The target is a bacterial nucleotidyltransferase, or possibly one domain of it. The binding site is a mostly helical surface that mixes hydrophobic and charged side chains, with a loop at one edge.

Target sequence: MAKNPSKNVILGKIDISSLLMAYQKSESGLRNAKTDLEKAGAIQYFEFTFELAWKTMRRILVDRGKTLNSPKTVFREAALEHLIEDPEIWFSFINDRNETVHTYNHKKAHEIFSHLNSFDDEMKKFIRNIQHLDD

Starting binder, with two helices: MSEEIKELKKLFEIVDKRHDEMAELLMSKIKKKDEVDPEEFKEILGYISFLWKLMVKIDKKIEELEAQ

The two are predicted to dock like this:
């Protein structure tokens, strides 16, 4: 029910519209990608979605008074605040994200693509958690 | 040292805002069309990636300075 634009705003000030759209594209790409080109597109949406998730986590945690200095710190604090379940899985996504920058290696791209199911699962849980923060 | 941290925090805010603007731009293009031109998407995403990496680097530098 996206009939009210304010439903994409959490804690009265954090707009997650871009995050939700990026995740939708990442999920769709994972589900439908068959060719190497389509898989490359799915990986690009993973990069975008991962960055937006990190920023969203950071903004929520700062709103709760946390001091945050790095991607690892954000994920650890997010787990402590129950925004995500396991920060180690999110640390693995940092590595996957770093590997996407210049990969023309078919084997490496295939390896990264194979991890996107785990990312999709973690994103689904994260989005559910943050959409209920105002409850 | 305190002034350097304050300047870095201001820089973070500038980069963070620019990252938001570019993310909104990409979202707007996706909403108006079912797909974005692959080369344009790659260019926009590359710039967004650069901005994100810069934010992370700024945060790390602040952490180092605060630990002194």
């Amino acid at each position: 029910m996206a009939k009210n634009p304010s439903k994409n705003v959490i804690l009265g000030k954090i707009d997650i519209s871009s995050l939700l759209m990026a995740y939708q594209k990442s999920e769709s790409g994972l589900r439908n990608a068959k060719t190497d080109l389509e898989k490359a597109g799915a990986i690009q949406y993973f990069e975008f979605t991962f960055e937006l998730a990190w920023k969203t986590m950071r903004r929520i945690l700062v709103d709760r008074g946390k001091t945050l200095n790095s991607p690892k710190t954000v994920f650890r604090e997010a787990a402590l605040e129950h925004l995500i379940e396991d920060p180690e899985i999110w640390f693995s996504f940092i590595n996957d994200r770093n590997e996407t920058v210049h990969t023309y290696n078919h084997k490496k791209a295939h390896e990264i693509f194979s991890h996107l199911n785990s990312f999709d699962d973690e994103m689904k849980k994260f989005i559910r958690n943050i959409q209920h923060l105002d409850d | 040292m305190s002034e350097e941290i304050k300047e870095l925090k201001k820089l973070f805010e500038i980069v963070d805002k620019r990252h938001d603007e570019m993310a909104e731009l990409l979202m707007s293009k996706i909403k108006k069309k079912d797909e974005v031109d692959p080369e344009e998407f790659k260019e926009i995403l590359g710039y967004i990636s650069f901005l994100w990496k810069l934010m992370v680097k700024i945060d790390k530098k602040i952490e180092e300075l605060e630990a002194q």

All structures and outcomes here reflect how a computer model sees the interface, and none is a laboratory measurement.

## Round 1: A23→L

With A23→L in the binder's first helix, predicted affinity rises above that of the starting design. Alanine touches only the target's F48, whereas leucine also reaches E51 and L52. Some neighbouring contacts shift, but the longer side chain probably helps by filling space beside a hydrophobic patch. The replacement is kept.

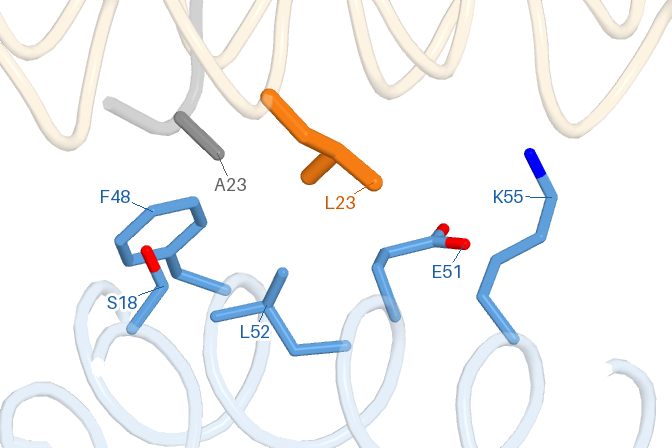
A23→L beside the target's F48, E51 and L52, with the old side chain gray, the new one orange and target residues blue. In every panel, a dashed line is a polar contact in that particular model; only those that persist from model to model count as bonds in the text.

## Round 2: F12→Y and M27→I

The binding outlook for F12→Y with M27→I, both in the first helix, is likely positive. Tyrosine still lies against the target's loop residue N69, and its hydroxyl allows a hydrogen bond to that residue's backbone. Isoleucine stays on the target's S18 while trading F48 for L52. Either change could explain the gain, and both carry forward.

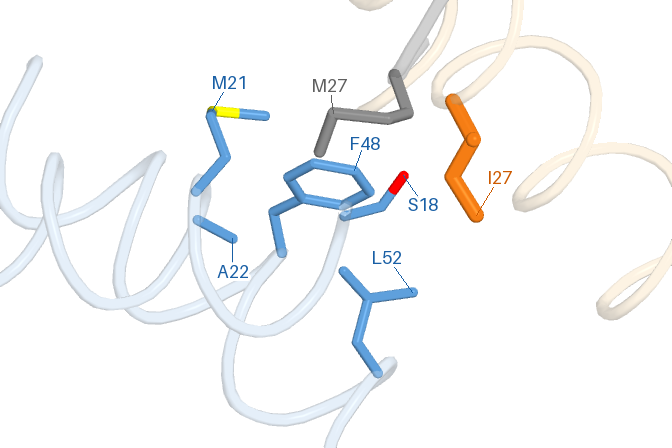
M27→I near the target's S18, F48 and L52.

## Round 3: D20→S

If D20→S is made, the binder is expected to bind equally well. A salt bridge from the first helix to the target's K55 becomes a hydrogen bond. The charge seems dispensable, perhaps because the binder's D16 also pairs with K55. D20 stays.

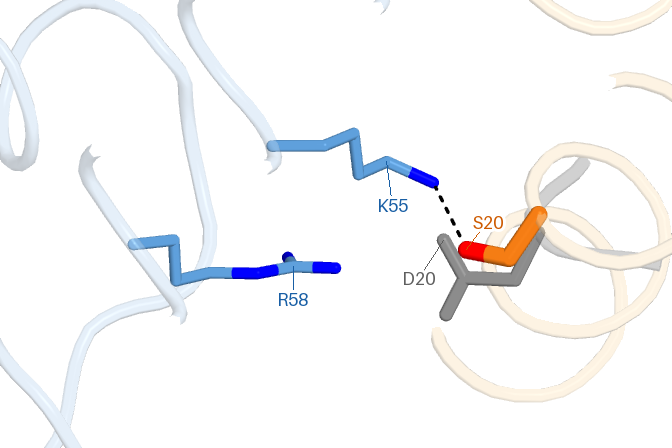
D20→S with the target's K55 and R58.

## Round 4: Y12→T and L26→Y

The affinity of the Y12→T, L26→Y variant probably falls far below that of the best design so far. The model cannot place this binder reliably, so its contacts are unknown. Threonine may be too short to reach the target's N69, or tyrosine too bulky where leucine meets the target's F48. Neither is kept.

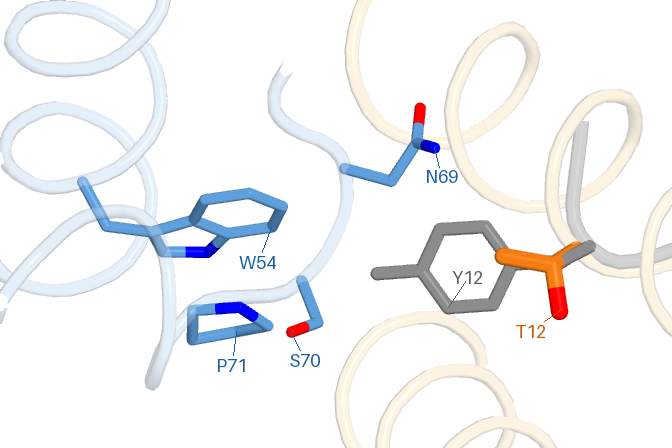
Y12→T, laid onto the earlier design's pose, near the target's N69, S70 and P71.

## Round 5: F41→Y

For F41→Y, in the second helix, the predicted binding outlook is strongly negative. Phenylalanine rests against the target's Y45 and F48, while tyrosine only grazes Q44 and F48. A single added hydroxyl apparently spoils a close aromatic fit, so F41 stays.

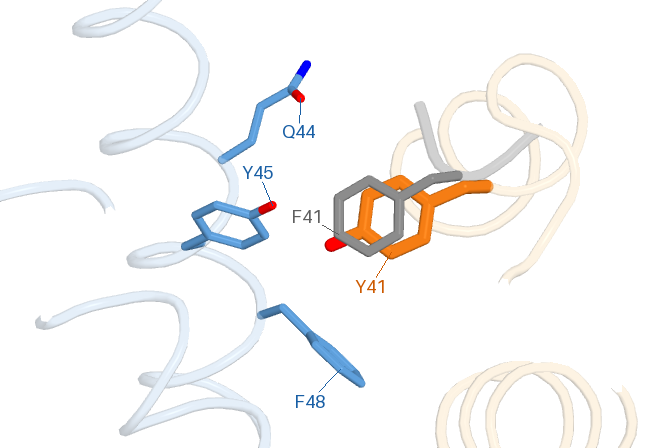
F41→Y with the target's Q44, Y45 and F48.

## Round 6: F41→T and S49→N

With F41→T and S49→N, the binder is predicted to bind far worse. Threonine makes no lasting contact, and the binder's L45 also loses the target's E47 and F48. Asparagine preserves serine's hydrogen bond to the target's R97. The missing ring is the likelier cause, though the pair cannot prove it. Both are dropped.

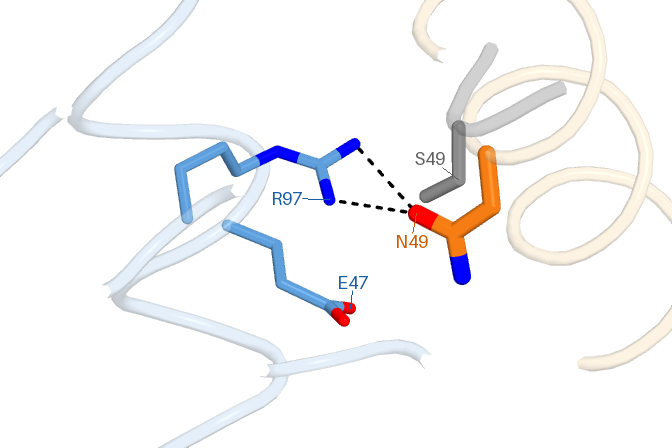
S49→N with the target's E47 and R97.

## Round 7: F41→Q and K42→L

The F41→Q, K42→L variant's affinity probably sinks far below that of the best design so far. Polar glutamine gives up the packing against the target's Y45 and F48. Next door, lysine and leucine alike only brush the target's Q44, which points suspicion at position 41. Neither carries forward.

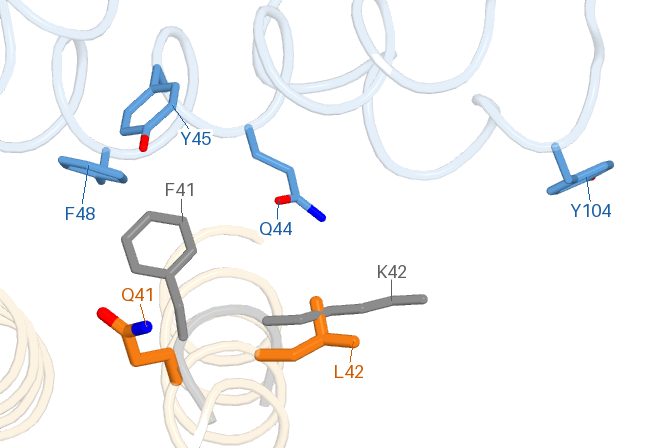
F41→Q and K42→L near the target's Q44, Y45 and F48.

## Round 8: D16→E and F41→L

The predicted outlook for D16→E with F41→L is much weaker binding. Glutamate retains the salt bridges to the target's K55 and R58, although the binder's H19 loses its hydrogen bond to K55 and its packing on E51. Leucine meets the target's Q44 instead of Y45 and F48. Hydrophobicity alone may not suffice at position 41, but D16→E could share the blame. Both are discarded.

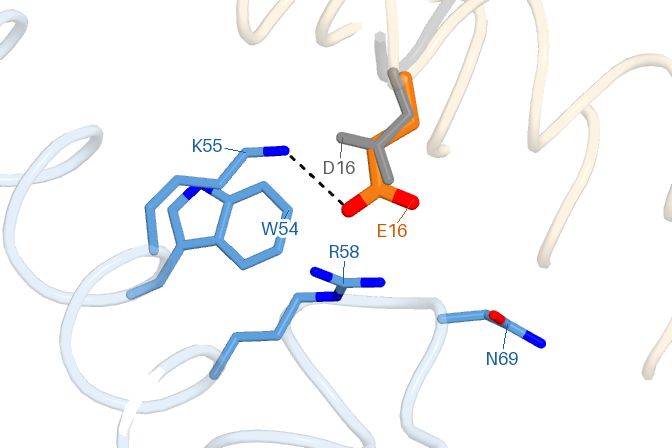
D16→E with the target's K55 and R58.

## Round 9: S49→T and K53→L

If S49→T and K53→L are made in the second helix, the binder is expected to bind better. Threonine keeps the hydrogen bond to the target's R97, packs against it and also bonds to E47. Leucine settles on the target's N98, where lysine has no stable contact, and removes a positive charge near R97. Either or both may help, and the pair joins the best design so far.

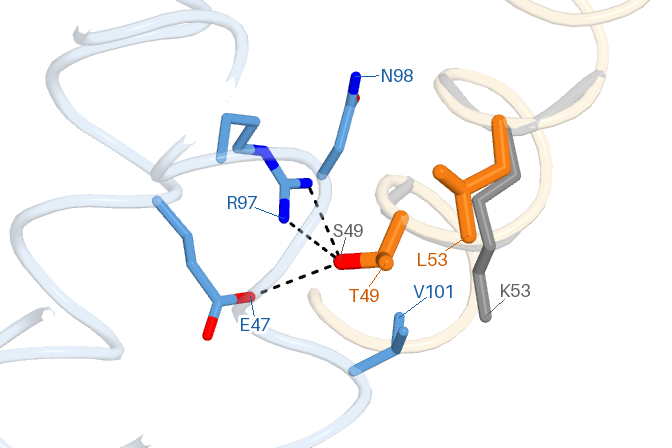
S49→T and K53→L with the target's E47, R97 and N98.

## Round 10: K31→M

The K31→M variant's affinity probably stays level with that of the best design so far. Lysine, late in the first helix, skims the target's S18, while methionine lies against S17 and S18. These small polar residues may offer little hydrophobic surface to bury. K31 stays.

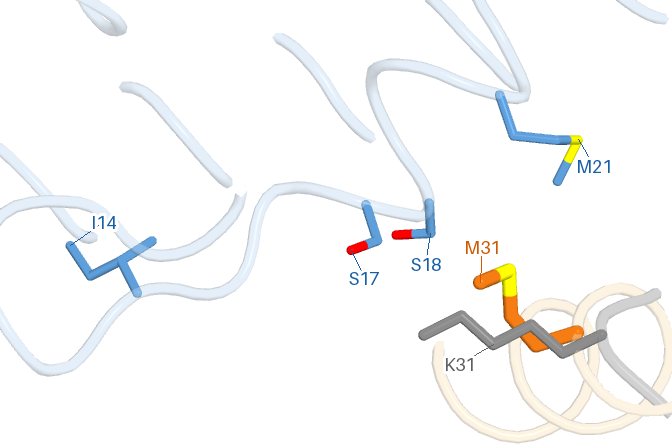
K31→M beside the target's S17 and S18.

## Round 11: W52→N

The binding outlook for W52→N is likely negative. From the second helix, tryptophan packs against the target's F50, E51, W54, P71, I94 and R97 and hydrogen bonds to N98. Asparagine bonds to E51 and R97 but packs only against E51. Its polar contacts apparently cannot make up for the large ring, so W52 stays.

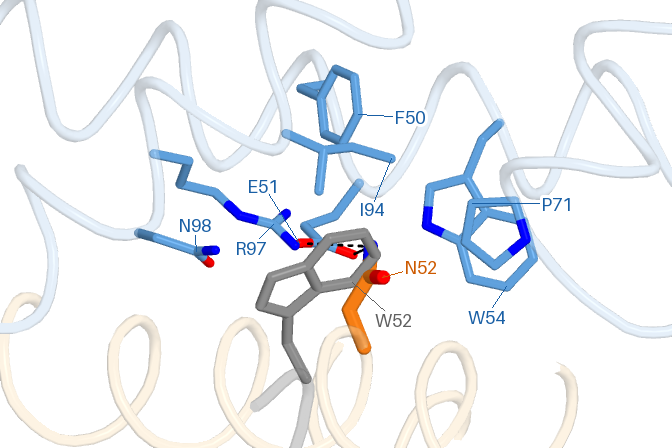
W52→N among the target's F50, E51, W54, P71, I94, R97 and N98.

## Round 12: D34→G and K42→A

With D34→G and K42→A, the binder should bind about as well, according to the prediction. Position 34, in the binder's loop, has no lasting target contact before or after. Alanine, like lysine, only brushes the target's Q44. Little changes at the interface, and neither replacement is adopted.

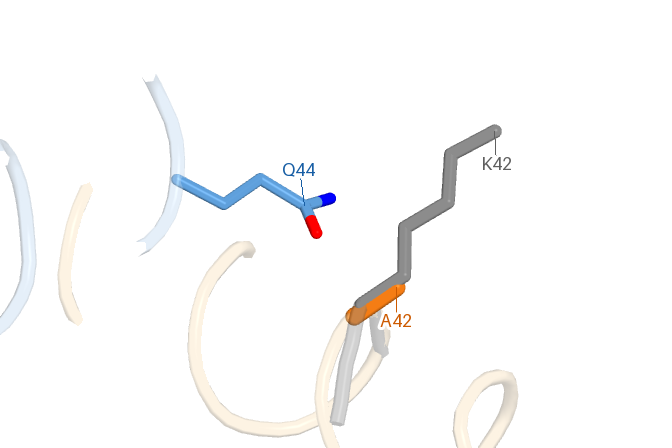
K42→A near the target's Q44.

## Round 13: D34→S

The D34→S variant's predicted affinity is about equal to that of the best design so far. Neither aspartate nor serine engages the target from this loop, which probably explains the tolerance. D34 stays.

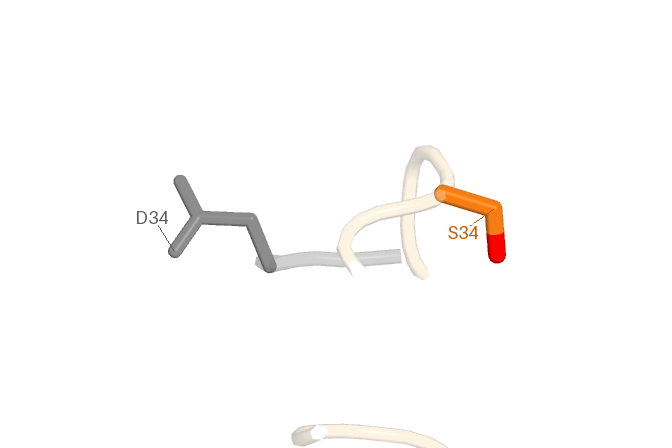
D34→S, with the old binder laid onto the new pose and no target residue close enough to draw.

## Round 14: K31→I and W52→K

For K31→I with W52→K, the predicted binding outlook is sharply negative. No dependable binding pose emerges. Lysine would remove the tryptophan's broad packing and put a positive charge near the target's R97. Rounds 10 and 11 make this the likelier cause, although isoleucine at 31 is not tested alone. Both are dropped.

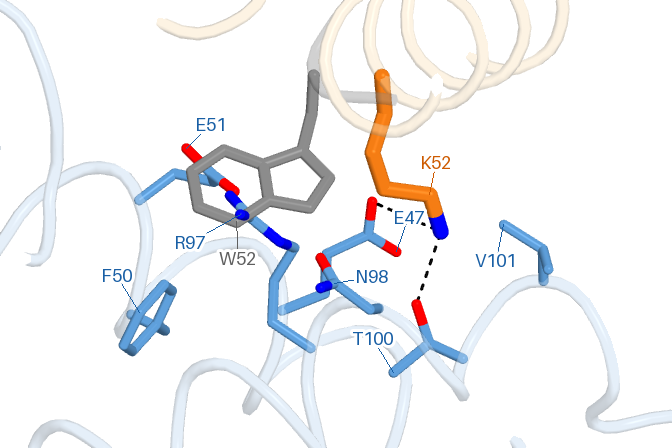
W52→K near the target's F50, E51, R97 and N98.

## Round 15: E24→Y

If E24→Y is made, binding is expected to stay about the same. Glutamate at this first-helix position has no stable target contact, and tyrosine only just reaches the target's R59. A large ring probably adds little without a surface to lie on. E24 stays.

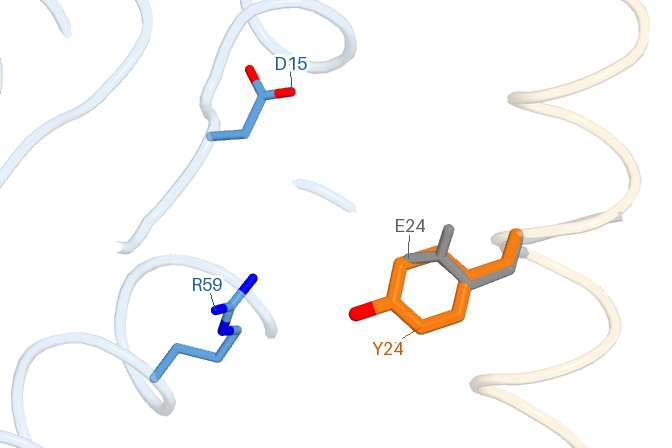
E24→Y with the target's D15 and R59.

## Round 16: L45→S

The L45→S variant's affinity probably drops below that of the best design so far. Leucine, in the second helix, covers the target's Q44, E47 and F48, while serine only grazes E47. The binder's T49 also loses its hydrogen bond to E47. Leucine's bulk seems both to fill space and to support its neighbours, so it stays.

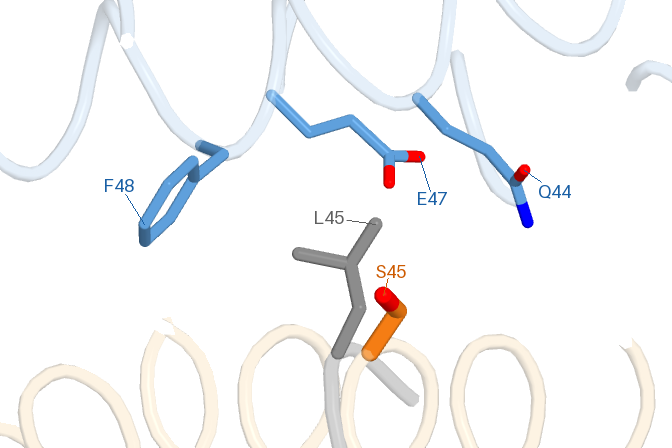
L45→S with the target's Q44, E47 and F48.

## What this target wants

The best design overall comes from round 9 and carries F12→Y, A23→L, M27→I, S49→T and K53→L. It has a confidently modelled interface and is predicted to bind far better than the starting design.

Final sequence: MSEEIKELKKLYEIVDKRHDEMLELLISKIKKKDEVDPEEFKEILGYITFLWLLMVKIDKKIEELEAQ

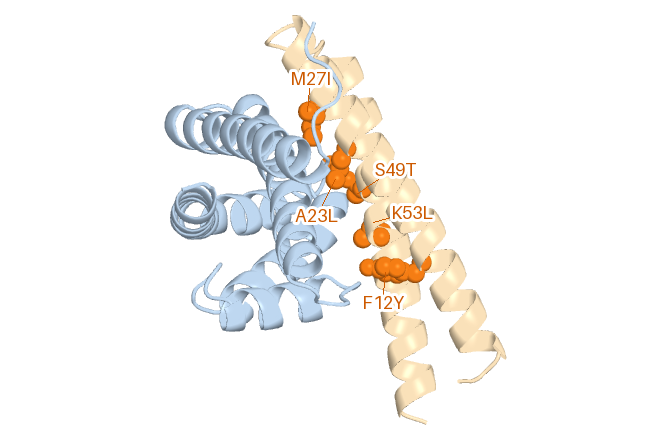
The whole final complex, with the target pale blue, the binder pale orange and side chains that differ from the start as orange spheres.

The predictions favor hydrophobic packing around the target's F48, supplied by the binder's L23, L26, I30, F41 and L45. Position 41 appears to need phenylalanine, since even tyrosine fares far worse. They also favor tryptophan at binder position 52, spanning the target's F50, W54, P71 and I94.

Around this core, the favored binder has Y12 bonding to the target's N69 backbone, I27 on the target's L52, T49 bridging the target's E47 and R97, and L53 on the target's N98. These arrive in pairs, so their individual worth is uncertain. The binder's D16 and H19 provide polar partners for the target's K55, along with R58 and E51 respectively, while binder position 20 accepts a neutral hydrogen bonder.

The predictions argue against replacing F41, putting small polar residues at binder positions 45 or 52, or combining Y12→T with L26→Y. Changes at the binder's peripheral positions 24, 31, 34 and 42 show no predicted gain.